A nanobody against a polymerase beta nucleotidyltransferase domain-containing protein

The chemical problem at this site was to cover a nonpolar patch of helix while accommodating the acidic, basic and hydroxyl side chains around it. The target was a polymerase beta nucleotidyltransferase domain-containing protein, possibly just one domain of it, and the binder was a 118-residue nanobody. All structures and binding effects described here came from computation, and none was measured.

Target sequence: MCYTINEIKEKTVPIAREYGVKRMSLFGSYARGNANKESDVDIYIEKGKLKSLIRYYCFVSELEKALDCHVDVVTTGIEDKEFLDTIQSEGVLLYEEQGYGFRE

Starting nanobody: QVQLQESGGGLVQAGGSLRLSCAASAASFSIKGMGWYRQAPGKERAAAAAAVPGRPPIAADSVKGRFTISRDNAKNTVYLQMNSLKPEDTAVYYCAAAIRPRGLEDYWGQGTQVTVSS

Co-folded model of the target and the binder:
């Protein structure tokens, strides 16, 4: 296992804040606790101020640089039903714009 | 300030090729990524391609395999090679640059017209 959830938070939250992401959650093998050294880090975001394609891919690039591994970033869009169930059942909140680690 | 200057647009027959250039002048700003958007008549501006450090070149599905973006970082210049052009590619093509994360918006050029006749 490459990272703990806390290590992922420490490396990624400053990036989400700088890019104006509204909300960021971990899902997939890291959220389930069965990641290995070859696992992607799976991240769900609500974009907030992160609107343009160029900035979106800059954001993904910075996450991959910070974690030194592939990061699969998913945002709201089409085809949400199975994915929303996954986020509801296993998602781990990493960041939300209204307060580090807290919701208003 | 970031200023972007597009060139290379024009009229071309279907099946032909064009190469667009965009030079960025950024006196004191670091440019994170550059790309191309296009706006066809009666449509909203949409992403066509992007060059972002640390990732392979990115192209929209509608142009994948036909358009290739490249970037010369030493010159802050991005190129769009457009092959196998179709009338549907007719649009104003805008160069865009994303500055460091704290910027709120991308910077845009004034656009260059590409017209593909049948």
């Amino acid at each position: 296992m490459c990272y703990t959830i806390n290590e992922i938070k420490e490396k990624t939250v400053p990036i989400a804040r700088e890019y104006g992401v509204k909300r960021m959650s971990l899902f997939g093998s890291y959220a389930r606790g069965n990641a290995n050294k070859e696992s992607d880090v799976d991240i769900y975001i609500e974009k907030g101020k992160l609107k343009s394609l160029i900035r979106y891919y800059c954001f993904v690039s910075e996450l991959e640089k910070a974690l030194d591994c592939h990061v699969d970033v998913v945002t709201t869009g089409i085809e949400d039903k199975e994915f929303l169930d996954t986020i509801q059942s296993e998602g781990v909140l990493l960041y939300e714009e209204q307060g580090y680690g807290f919701r208003e | 300030q970031v200023q972007l200057q597009e060139s290379g647009g024009g009229l071309v027959q279907a099946g032909g090729s064009l190469r667009l250039s965009c030079a960025a002048s950024a006196a004191s700003f670091s440019i994170k990524g550059m790309g191309w958007y296009r706006q066809a008549p009666g449509k909203e501006r949409a992403a066509a391609a992007a060059a972002v450090p640390g990732r392979p070149p990115i192209a929209a599905d509608s142009v994948k395999g036909r358009f290739t973006i490249s970037r010369d970082n030493a010159k802050n210049t991005v190129y769009l090679q457009m092959n196998s052009l179709k009338p549907e590619d007719t649009a104003v093509y805008y160069c865009a640059a994303a500055i460091r994360p704290r910027g709120l918006e991308d910077y845009w050029g004034q656009g260059t017209q590409v017209t593909v006749s049948s």

Residues were numbered sequentially along each chain, without an antibody numbering scheme. In the starting model, binder Tyr37, Ala47, Ala50, Val52, Ile58 and Ala98 lay against the patch formed by target Leu53, Ile54, Tyr57 and Cys58. Binder Lys32 and Arg55 made salt bridges to target Glu62 and Glu64, respectively, and binder Asp106 hydrogen-bonded to target Ser52. Both chains had an arginine at position 55.

A script chose the replacements, all of them in the binder. Each candidate was compared with the parent sequence, the best design up to that point, and succeeded it only if it did better.

Candidate 1. With G33D, the modelled interaction got weaker. Gly33, in the binder's CDR1 loop, had only grazed target Ile54 and Cys58, and the aspartate variant could not be placed confidently on the target. A carboxylate is costly to bury beside nonpolar groups, so charge, added bulk or both may have been responsible.

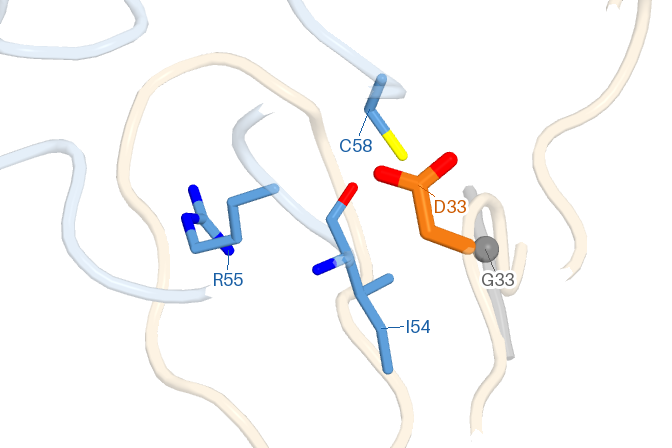
G33D, laid onto the parent's pose, is shown near target Ile54, Arg55 and Cys58, with the old side chain gray, the new one orange and target residues blue. Dashes in these pictures mark polar contacts in a single prediction; the text goes by what most predictions agree on, which may be fewer bonds.

Candidate 2. G35F was predicted to destabilize the complex. Binder Gly35 had made glancing contact with target Ile54, and with phenylalanine no reliable binding arrangement emerged. Although an aromatic ring suits a nonpolar neighbor chemically, there was probably too little room for one.

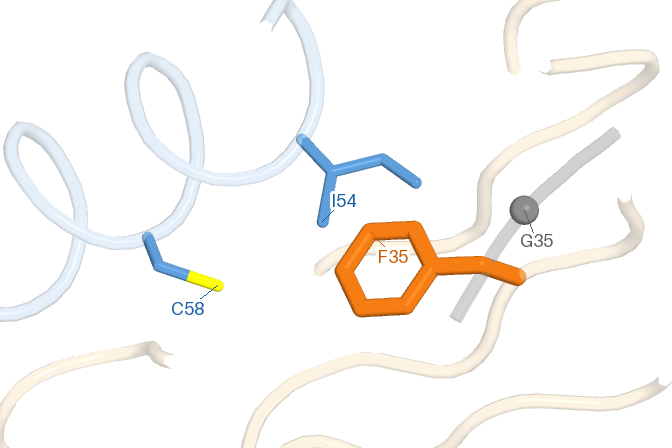
G35F is shown with target Ile54 and Cys58.

Candidate 3. A50L was predicted to bind more tightly. In CDR2, Ala50 had rested against target Leu53 and Ile54; leucine kept both and reached Tyr57, plausibly filling more of the nonpolar patch. Binder Leu104 also picked up target Lys49, while framework residues Tyr37 and Ala47 lost their backbone hydrogen bond and packing contact, respectively, with target Leu53. This candidate became the parent sequence.

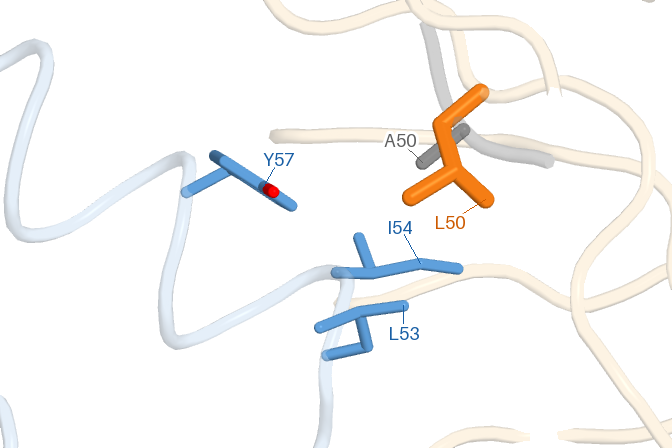
A50L is shown with target Leu53, Ile54 and Tyr57.

Candidate 4. I99Q was predicted to be harmless, though no improvement. In CDR3, isoleucine and glutamine alike only brushed target Arg55. With so little contact, the polarity of this side chain apparently mattered little.

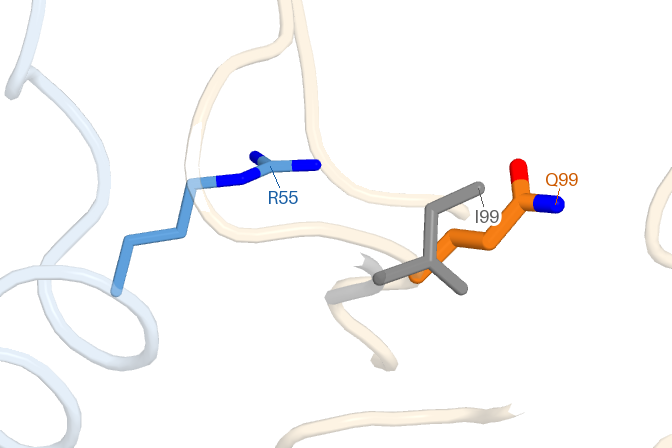
I99Q is shown with target Arg55.

Candidate 5. The predicted effect of P53T was neutral. Binder Pro53 had hydrogen-bonded to target Ser61 through its backbone, and threonine did the same, which probably explained the tolerance. Elsewhere, binder Lys32 gained contact with target Cys58 and binder Pro101 lost contact with target Glu18.

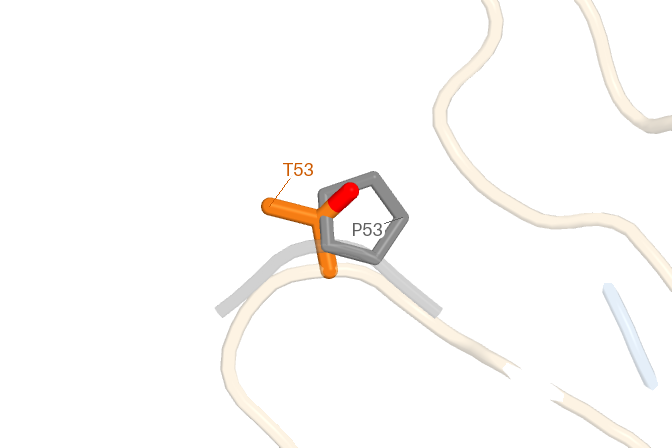
P53T is shown with no target residue close enough to be drawn.

Candidate 6. L50V with R100K left the modelled interaction about as strong as before. Binder Val50 still covered target Leu53 and Ile54 but fell short of Tyr57, and neither arginine nor lysine at binder position 100 held a steady contact. Binder Arg55 gained packing against target Val60, while target Arg55 lost its contact with binder Ala98 and its salt bridge with binder Asp106. Reaching Tyr57 from position 50 therefore did not appear essential.

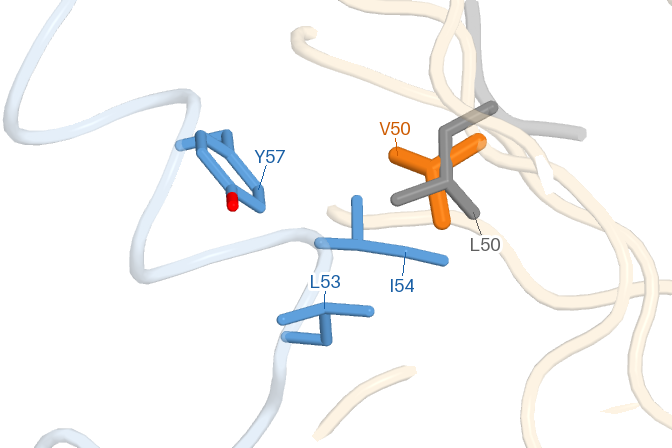
L50V is shown with target Leu53, Ile54 and Tyr57.

Candidate 7. Together, A98R, R102S and L104V had a strongly negative predicted effect. In the parent's CDR3, Ala98 had nestled against target Ile54 and Arg55, Arg102 had skimmed target Arg55, and Leu104 had leaned on target Lys49. The variant had no dependable position on the target. A long cation at position 98 could have crowded the site and repelled the target's arginine, but the replacements were not tested separately.

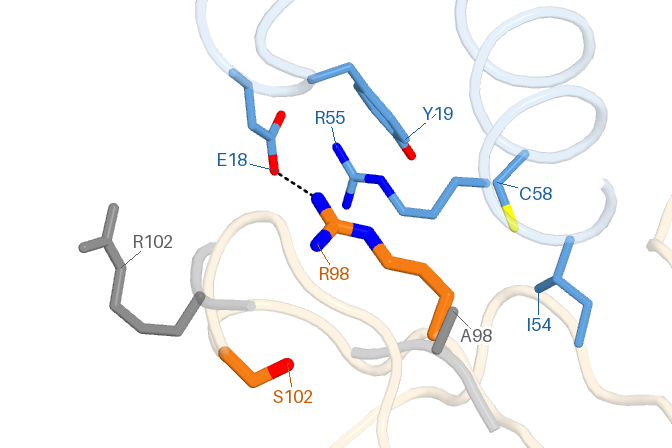
A98R and R102S are shown with target Glu18, Tyr19, Ile54, Arg55 and Cys58.

Candidate 8. K32L with I99V was predicted to stabilize the complex. Binder position 32 gave up its salt bridge to target Glu62 for light contacts with target Tyr19, Arg55, Cys58 and Glu62. Binder Val99 made a backbone hydrogen bond to target Arg55, which isoleucine had scarcely met, and binder Pro101 lost target Glu18. The new bond, or no longer having to desolvate a lysine, may have helped, but neither replacement could take the credit alone. Both entered the parent sequence.

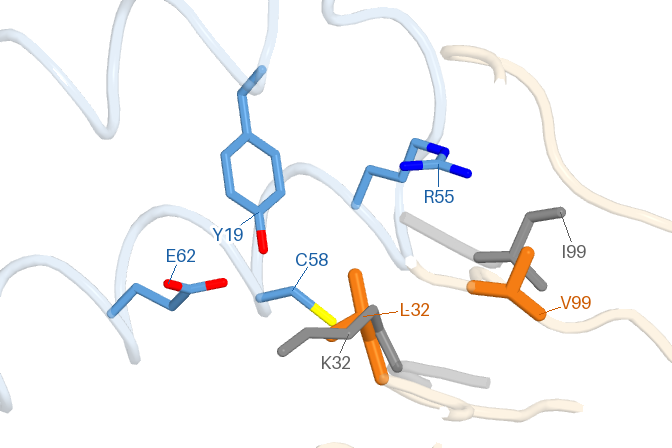
K32L and I99V are shown with target Tyr19, Arg55, Cys58 and Glu62.

Candidate 9. G35L with D106T was predicted to bind far more weakly. Binder Gly35 had sat just within reach of target Ile54, and binder Asp106 had hydrogen-bonded to target Ser52; the variant's placement was too uncertain to assign contacts. Crowding at position 35 would fit candidate 2, although removing the carboxylate could also have contributed.

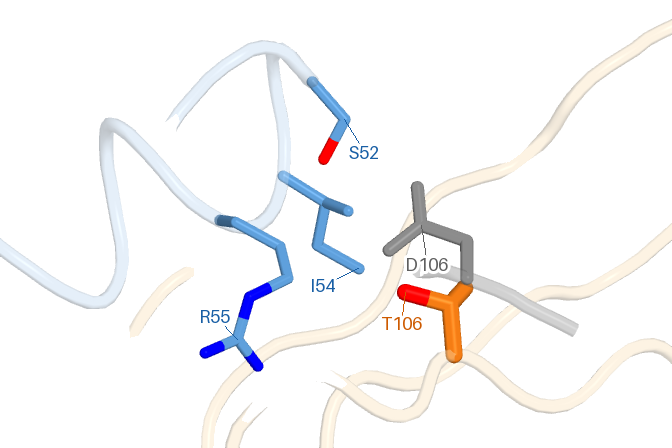
D106T is shown with target Ser52, Ile54 and Arg55.

Candidate 10. R55K with R100N made no clear difference to predicted binding. Binder Lys55 kept the contact with target Ser61 and the salt bridge to Glu64 but lost Tyr57. Binder Arg100 had by now formed salt bridges with target Glu18 and Glu62, whereas asparagine merely grazed target Arg55. Binder Pro101 gained target Glu18 and Tyr19, binder Arg102 hydrogen-bonded to the backbone of target Arg17, and binder Leu50 lost target Ile54. The new CDR3 contacts may have offset the missing ion pairs.

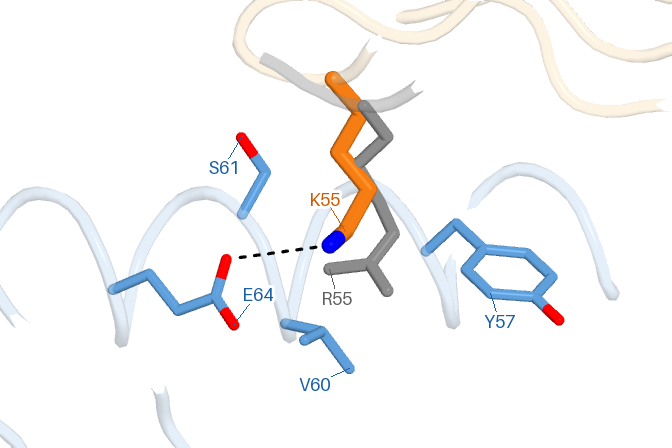
R55K is shown with target Tyr57, Val60, Ser61 and Glu64.

Candidate 11. R55M was predicted to be neither helpful nor harmful. Methionine preserved the binder arginine's packing against target Tyr57 and Ser61 but could not pair with Glu64. That salt bridge seemed to be worth little, as is common for ion pairs competing with water.

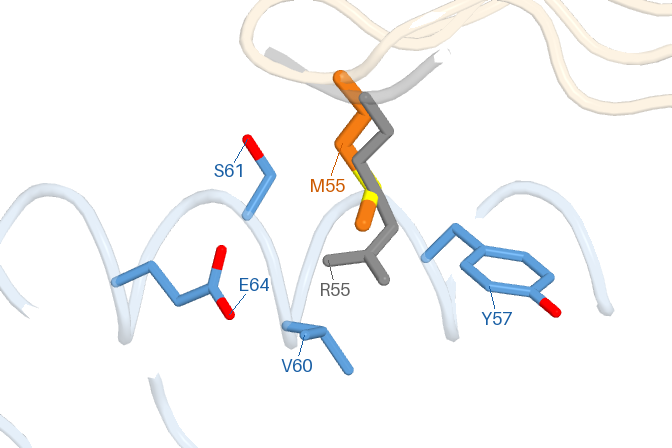
R55M is shown with target Tyr57, Val60, Ser61 and Glu64.

Candidate 12. The modelled interaction got stronger with V52I, I58M and P101G. Binder Ile52 retained valine's contacts with target Tyr57 and Cys58 and added Ile54, which binder Leu50 relinquished. Binder Met58 lay against target Tyr57 as isoleucine had, and position 101 had no lasting contact before or after. Binder Leu32 also settled against target Tyr19. A closer nonpolar fit or a more flexible CDR3 could have accounted for the gain, but the effects were not separable. All three were carried into the parent sequence.

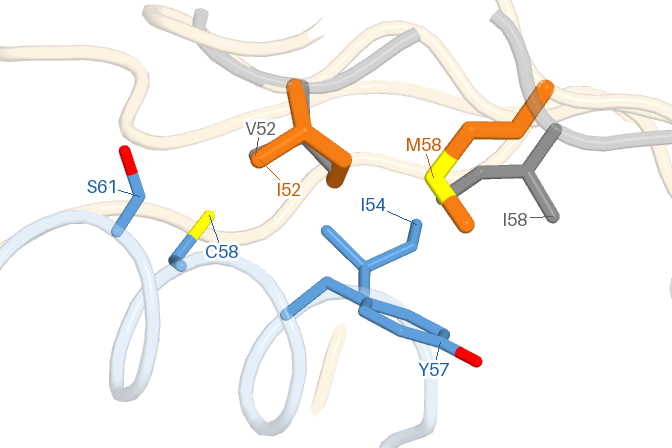
V52I and I58M are shown with target Ile54, Tyr57, Cys58 and Ser61.

Candidate 13. The combination of L32I, P53F and R100Y was predicted to be harmful. Binder position 32 shifted from target Tyr19 to Cys58, and binder Phe53 kept the backbone hydrogen bond to target Ser61. Binder Tyr100 packed against target Glu18 in place of arginine's salt bridges to Glu18 and Glu62. Because those bridges had been lost without a predicted penalty in candidate 10, they were not a sufficient explanation by themselves.

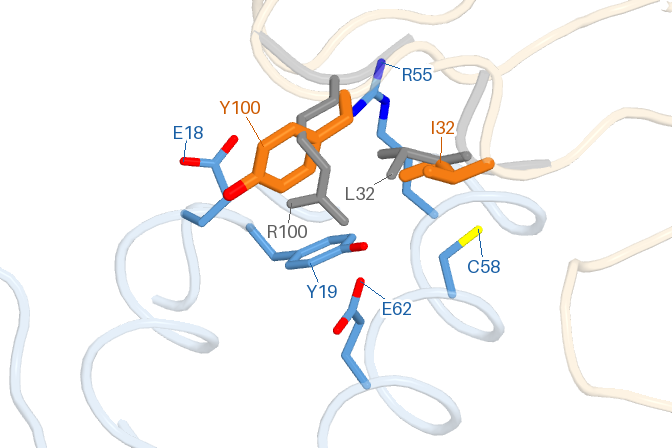
L32I and R100Y are shown with target Glu18, Tyr19, Arg55, Cys58 and Glu62.

Candidate 14. G33E, G54L and A96I were together predicted to destabilize the complex severely. The small binder residues had made only marginal contacts: Gly33 with target Ile54 and Cys58, Gly54 with target Ser61, and Ala96 with target Ile54. With all three enlarged, no trustworthy model of the complex resulted. As in candidate 1, an acid at position 33 was a suspect, though any of the additions might have obstructed the approach.

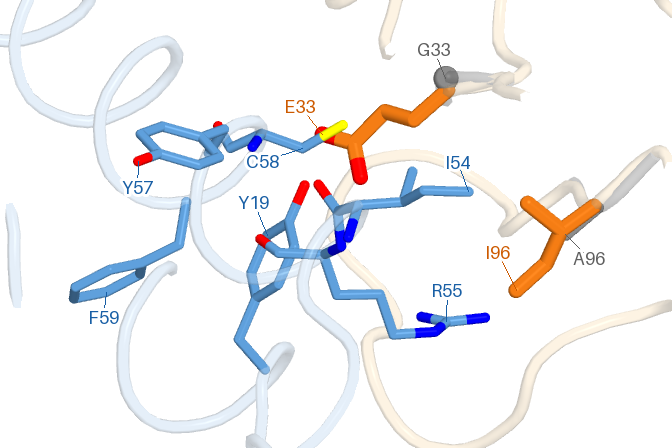
G33E and A96I, laid onto the parent's pose, are shown with target Tyr19, Ile54, Arg55, Tyr57, Cys58 and Phe59.

Candidate 15. With G35F and E105V, the modelled interaction got much weaker. This time binder Phe35 did pack against target Ile54 and Cys58, while position 105 stayed at the fringe of target Arg55. Binder Leu104 gained target Glu18, but binder Leu32, Leu50 and Ile52 lost target Tyr19, Leu53 and Ile54, respectively. The ring appeared to win its contacts by displacing its neighbors, consistent with its predicted harm when tried alone.

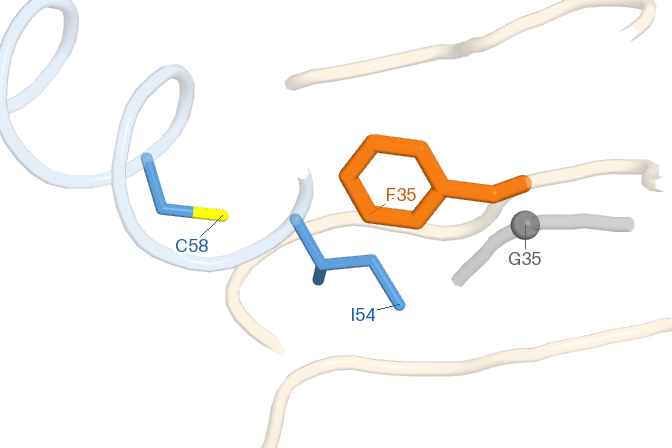
G35F is shown beside target Ile54 and Cys58.

Candidate 16. The predicted effect of G35L, L50M and R55N was strongly negative. Binder Leu35 pressed against target Leu53 and Ile54, and binder Tyr37 lost its hold on that isoleucine. Binder Met50 preserved leucine's contacts with target Leu53 and Tyr57, while binder Asn55 exchanged packing on Tyr57 for a hydrogen bond to target Ser61. Bulk at position 35 was again the likeliest cause, though it was not isolated here.

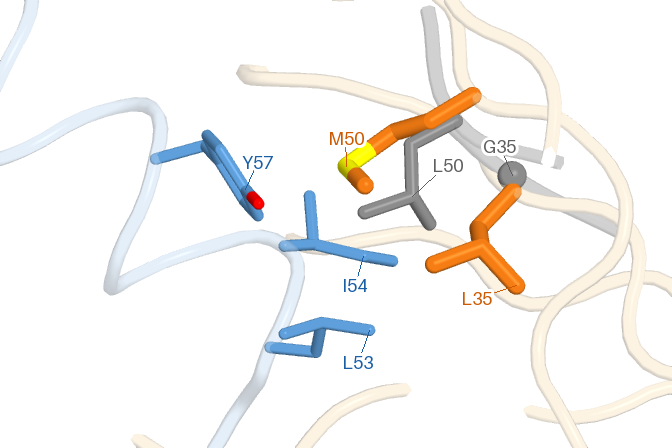
L50M and G35L are shown with target Leu53, Ile54 and Tyr57.

Candidate 17. R55K with D106S was predicted to bind much more weakly. Binder Lys55 left target Tyr57 for contact with Ser61 and a salt bridge to Glu64. Binder Ser106 kept the hydrogen bond to target Ser52 but lacked aspartate's salt bridge to target Arg55. Since R55K had been tolerated in candidate 10, suspicion fell on the lost carboxylate. That inference was tentative, because the parent had changed and the same bridge had disappeared harmlessly in candidate 6, where the aspartate remained.

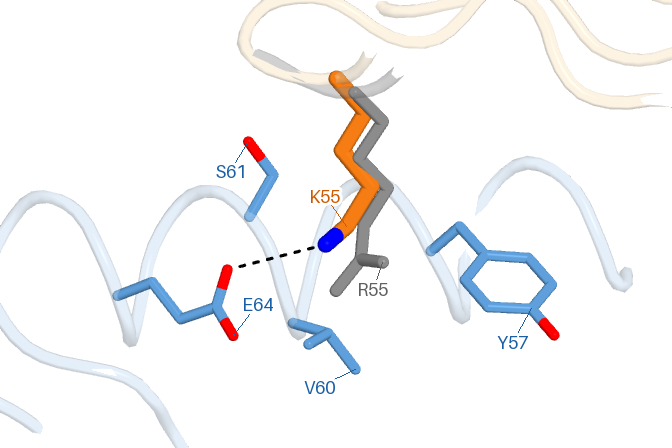
R55K is shown beside target Tyr57, Val60, Ser61 and Glu64.

Candidate 18. L32D, A96I and R100K were jointly predicted to be very harmful. Binder Asp32 traded packing on target Tyr19 for a hydrogen bond to it and touched Cys58, but brought a negative charge close to target Glu62. Binder Lys100 kept the salt bridge to target Glu62 and lost the one to Glu18. Binder Ile96 and Leu50 moved onto target Ile54 as binder Tyr37 and Ile52 came off it. Charge repulsion and disturbed packing were both plausible causes.

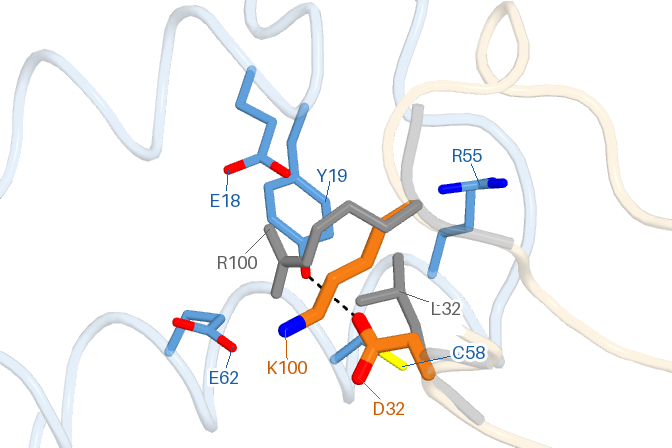
L32D and R100K are shown with target Glu18, Tyr19, Arg55, Cys58 and Glu62.

Candidate 19. The modelled interaction got far weaker with L50A, P53I and L104V. Binder Ala50 had no stable contact where leucine had covered target Leu53 and Tyr57. Binder Ile53 retained the backbone hydrogen bond to target Ser61, and binder Val104 retained both the packing on target Tyr19 and Lys49 and the backbone hydrogen bond to target Arg55. Binder Leu32 slid from target Tyr19 to Cys58, and binder Ala98 lost target Ile54. Reversing the helpful change from candidate 3 probably explained part of the loss.

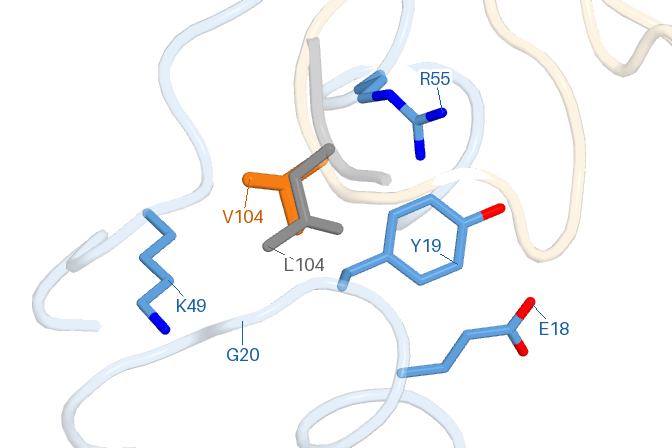
L104V is shown with target Glu18, Tyr19, Gly20, Lys49 and Arg55.

The best design overall was candidate 12, which carried K32L, A50L, V52I, I58M, I99V and P101G. It was predicted to bind far more tightly than the starting nanobody, and its interface was modelled with confidence.

Final nanobody: QVQLQESGGGLVQAGGSLRLSCAASAASFSILGMGWYRQAPGKERAAAALAIPGRPPMAADSVKGRFTISRDNAKNTVYLQMNSLKPEDTAVYYCAAAVRGRGLEDYWGQGTQVTVSS

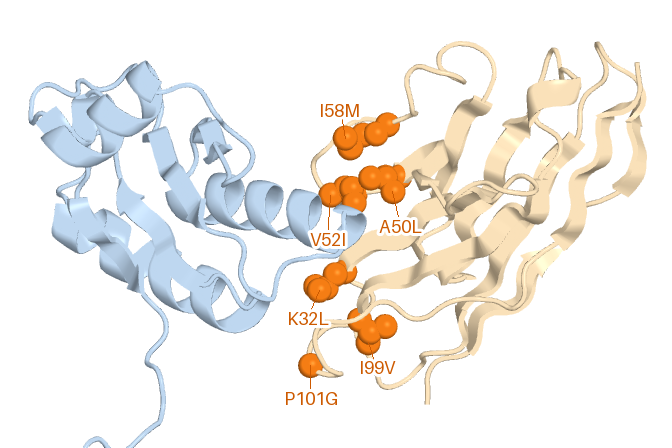
The whole final complex is shown with the target pale blue, the binder pale orange and the side chains that differ from the start as orange spheres.

The predictions favored medium-sized nonpolar side chains over target Leu53, Ile54, Tyr57 and Cys58. Binder Leu50, Ile52 and Met58 supplied these, supported by Tyr37 and the small Ala98, while binder Leu32 and Leu104 covered target Tyr19. The evidence was clearest at position 50, where leucine improved on alanine and valine appeared to be tolerated.

Around that patch, the favored design held target Arg55 with backbone hydrogen bonds from binder Val99, Gly103 and Leu104 and a salt bridge from Asp106, which also bonded to target Ser52. An acid at position 106 seemed worth keeping. Binder Arg100 paired with target Glu18 and Glu62, but it and binder Arg55 appeared more replaceable, and positions 53 and 99, which bonded through the backbone, accepted some variation.

The predictions argued against bulk at binder position 35 and acids at position 33, favoring glycine at both. Less certainly, they disfavored enlarging Ala96 or Ala98 and placing an acid at position 32 beside target Glu62. They favored a binder that filled the nonpolar patch while staying small wherever its backbone approached target Ile54.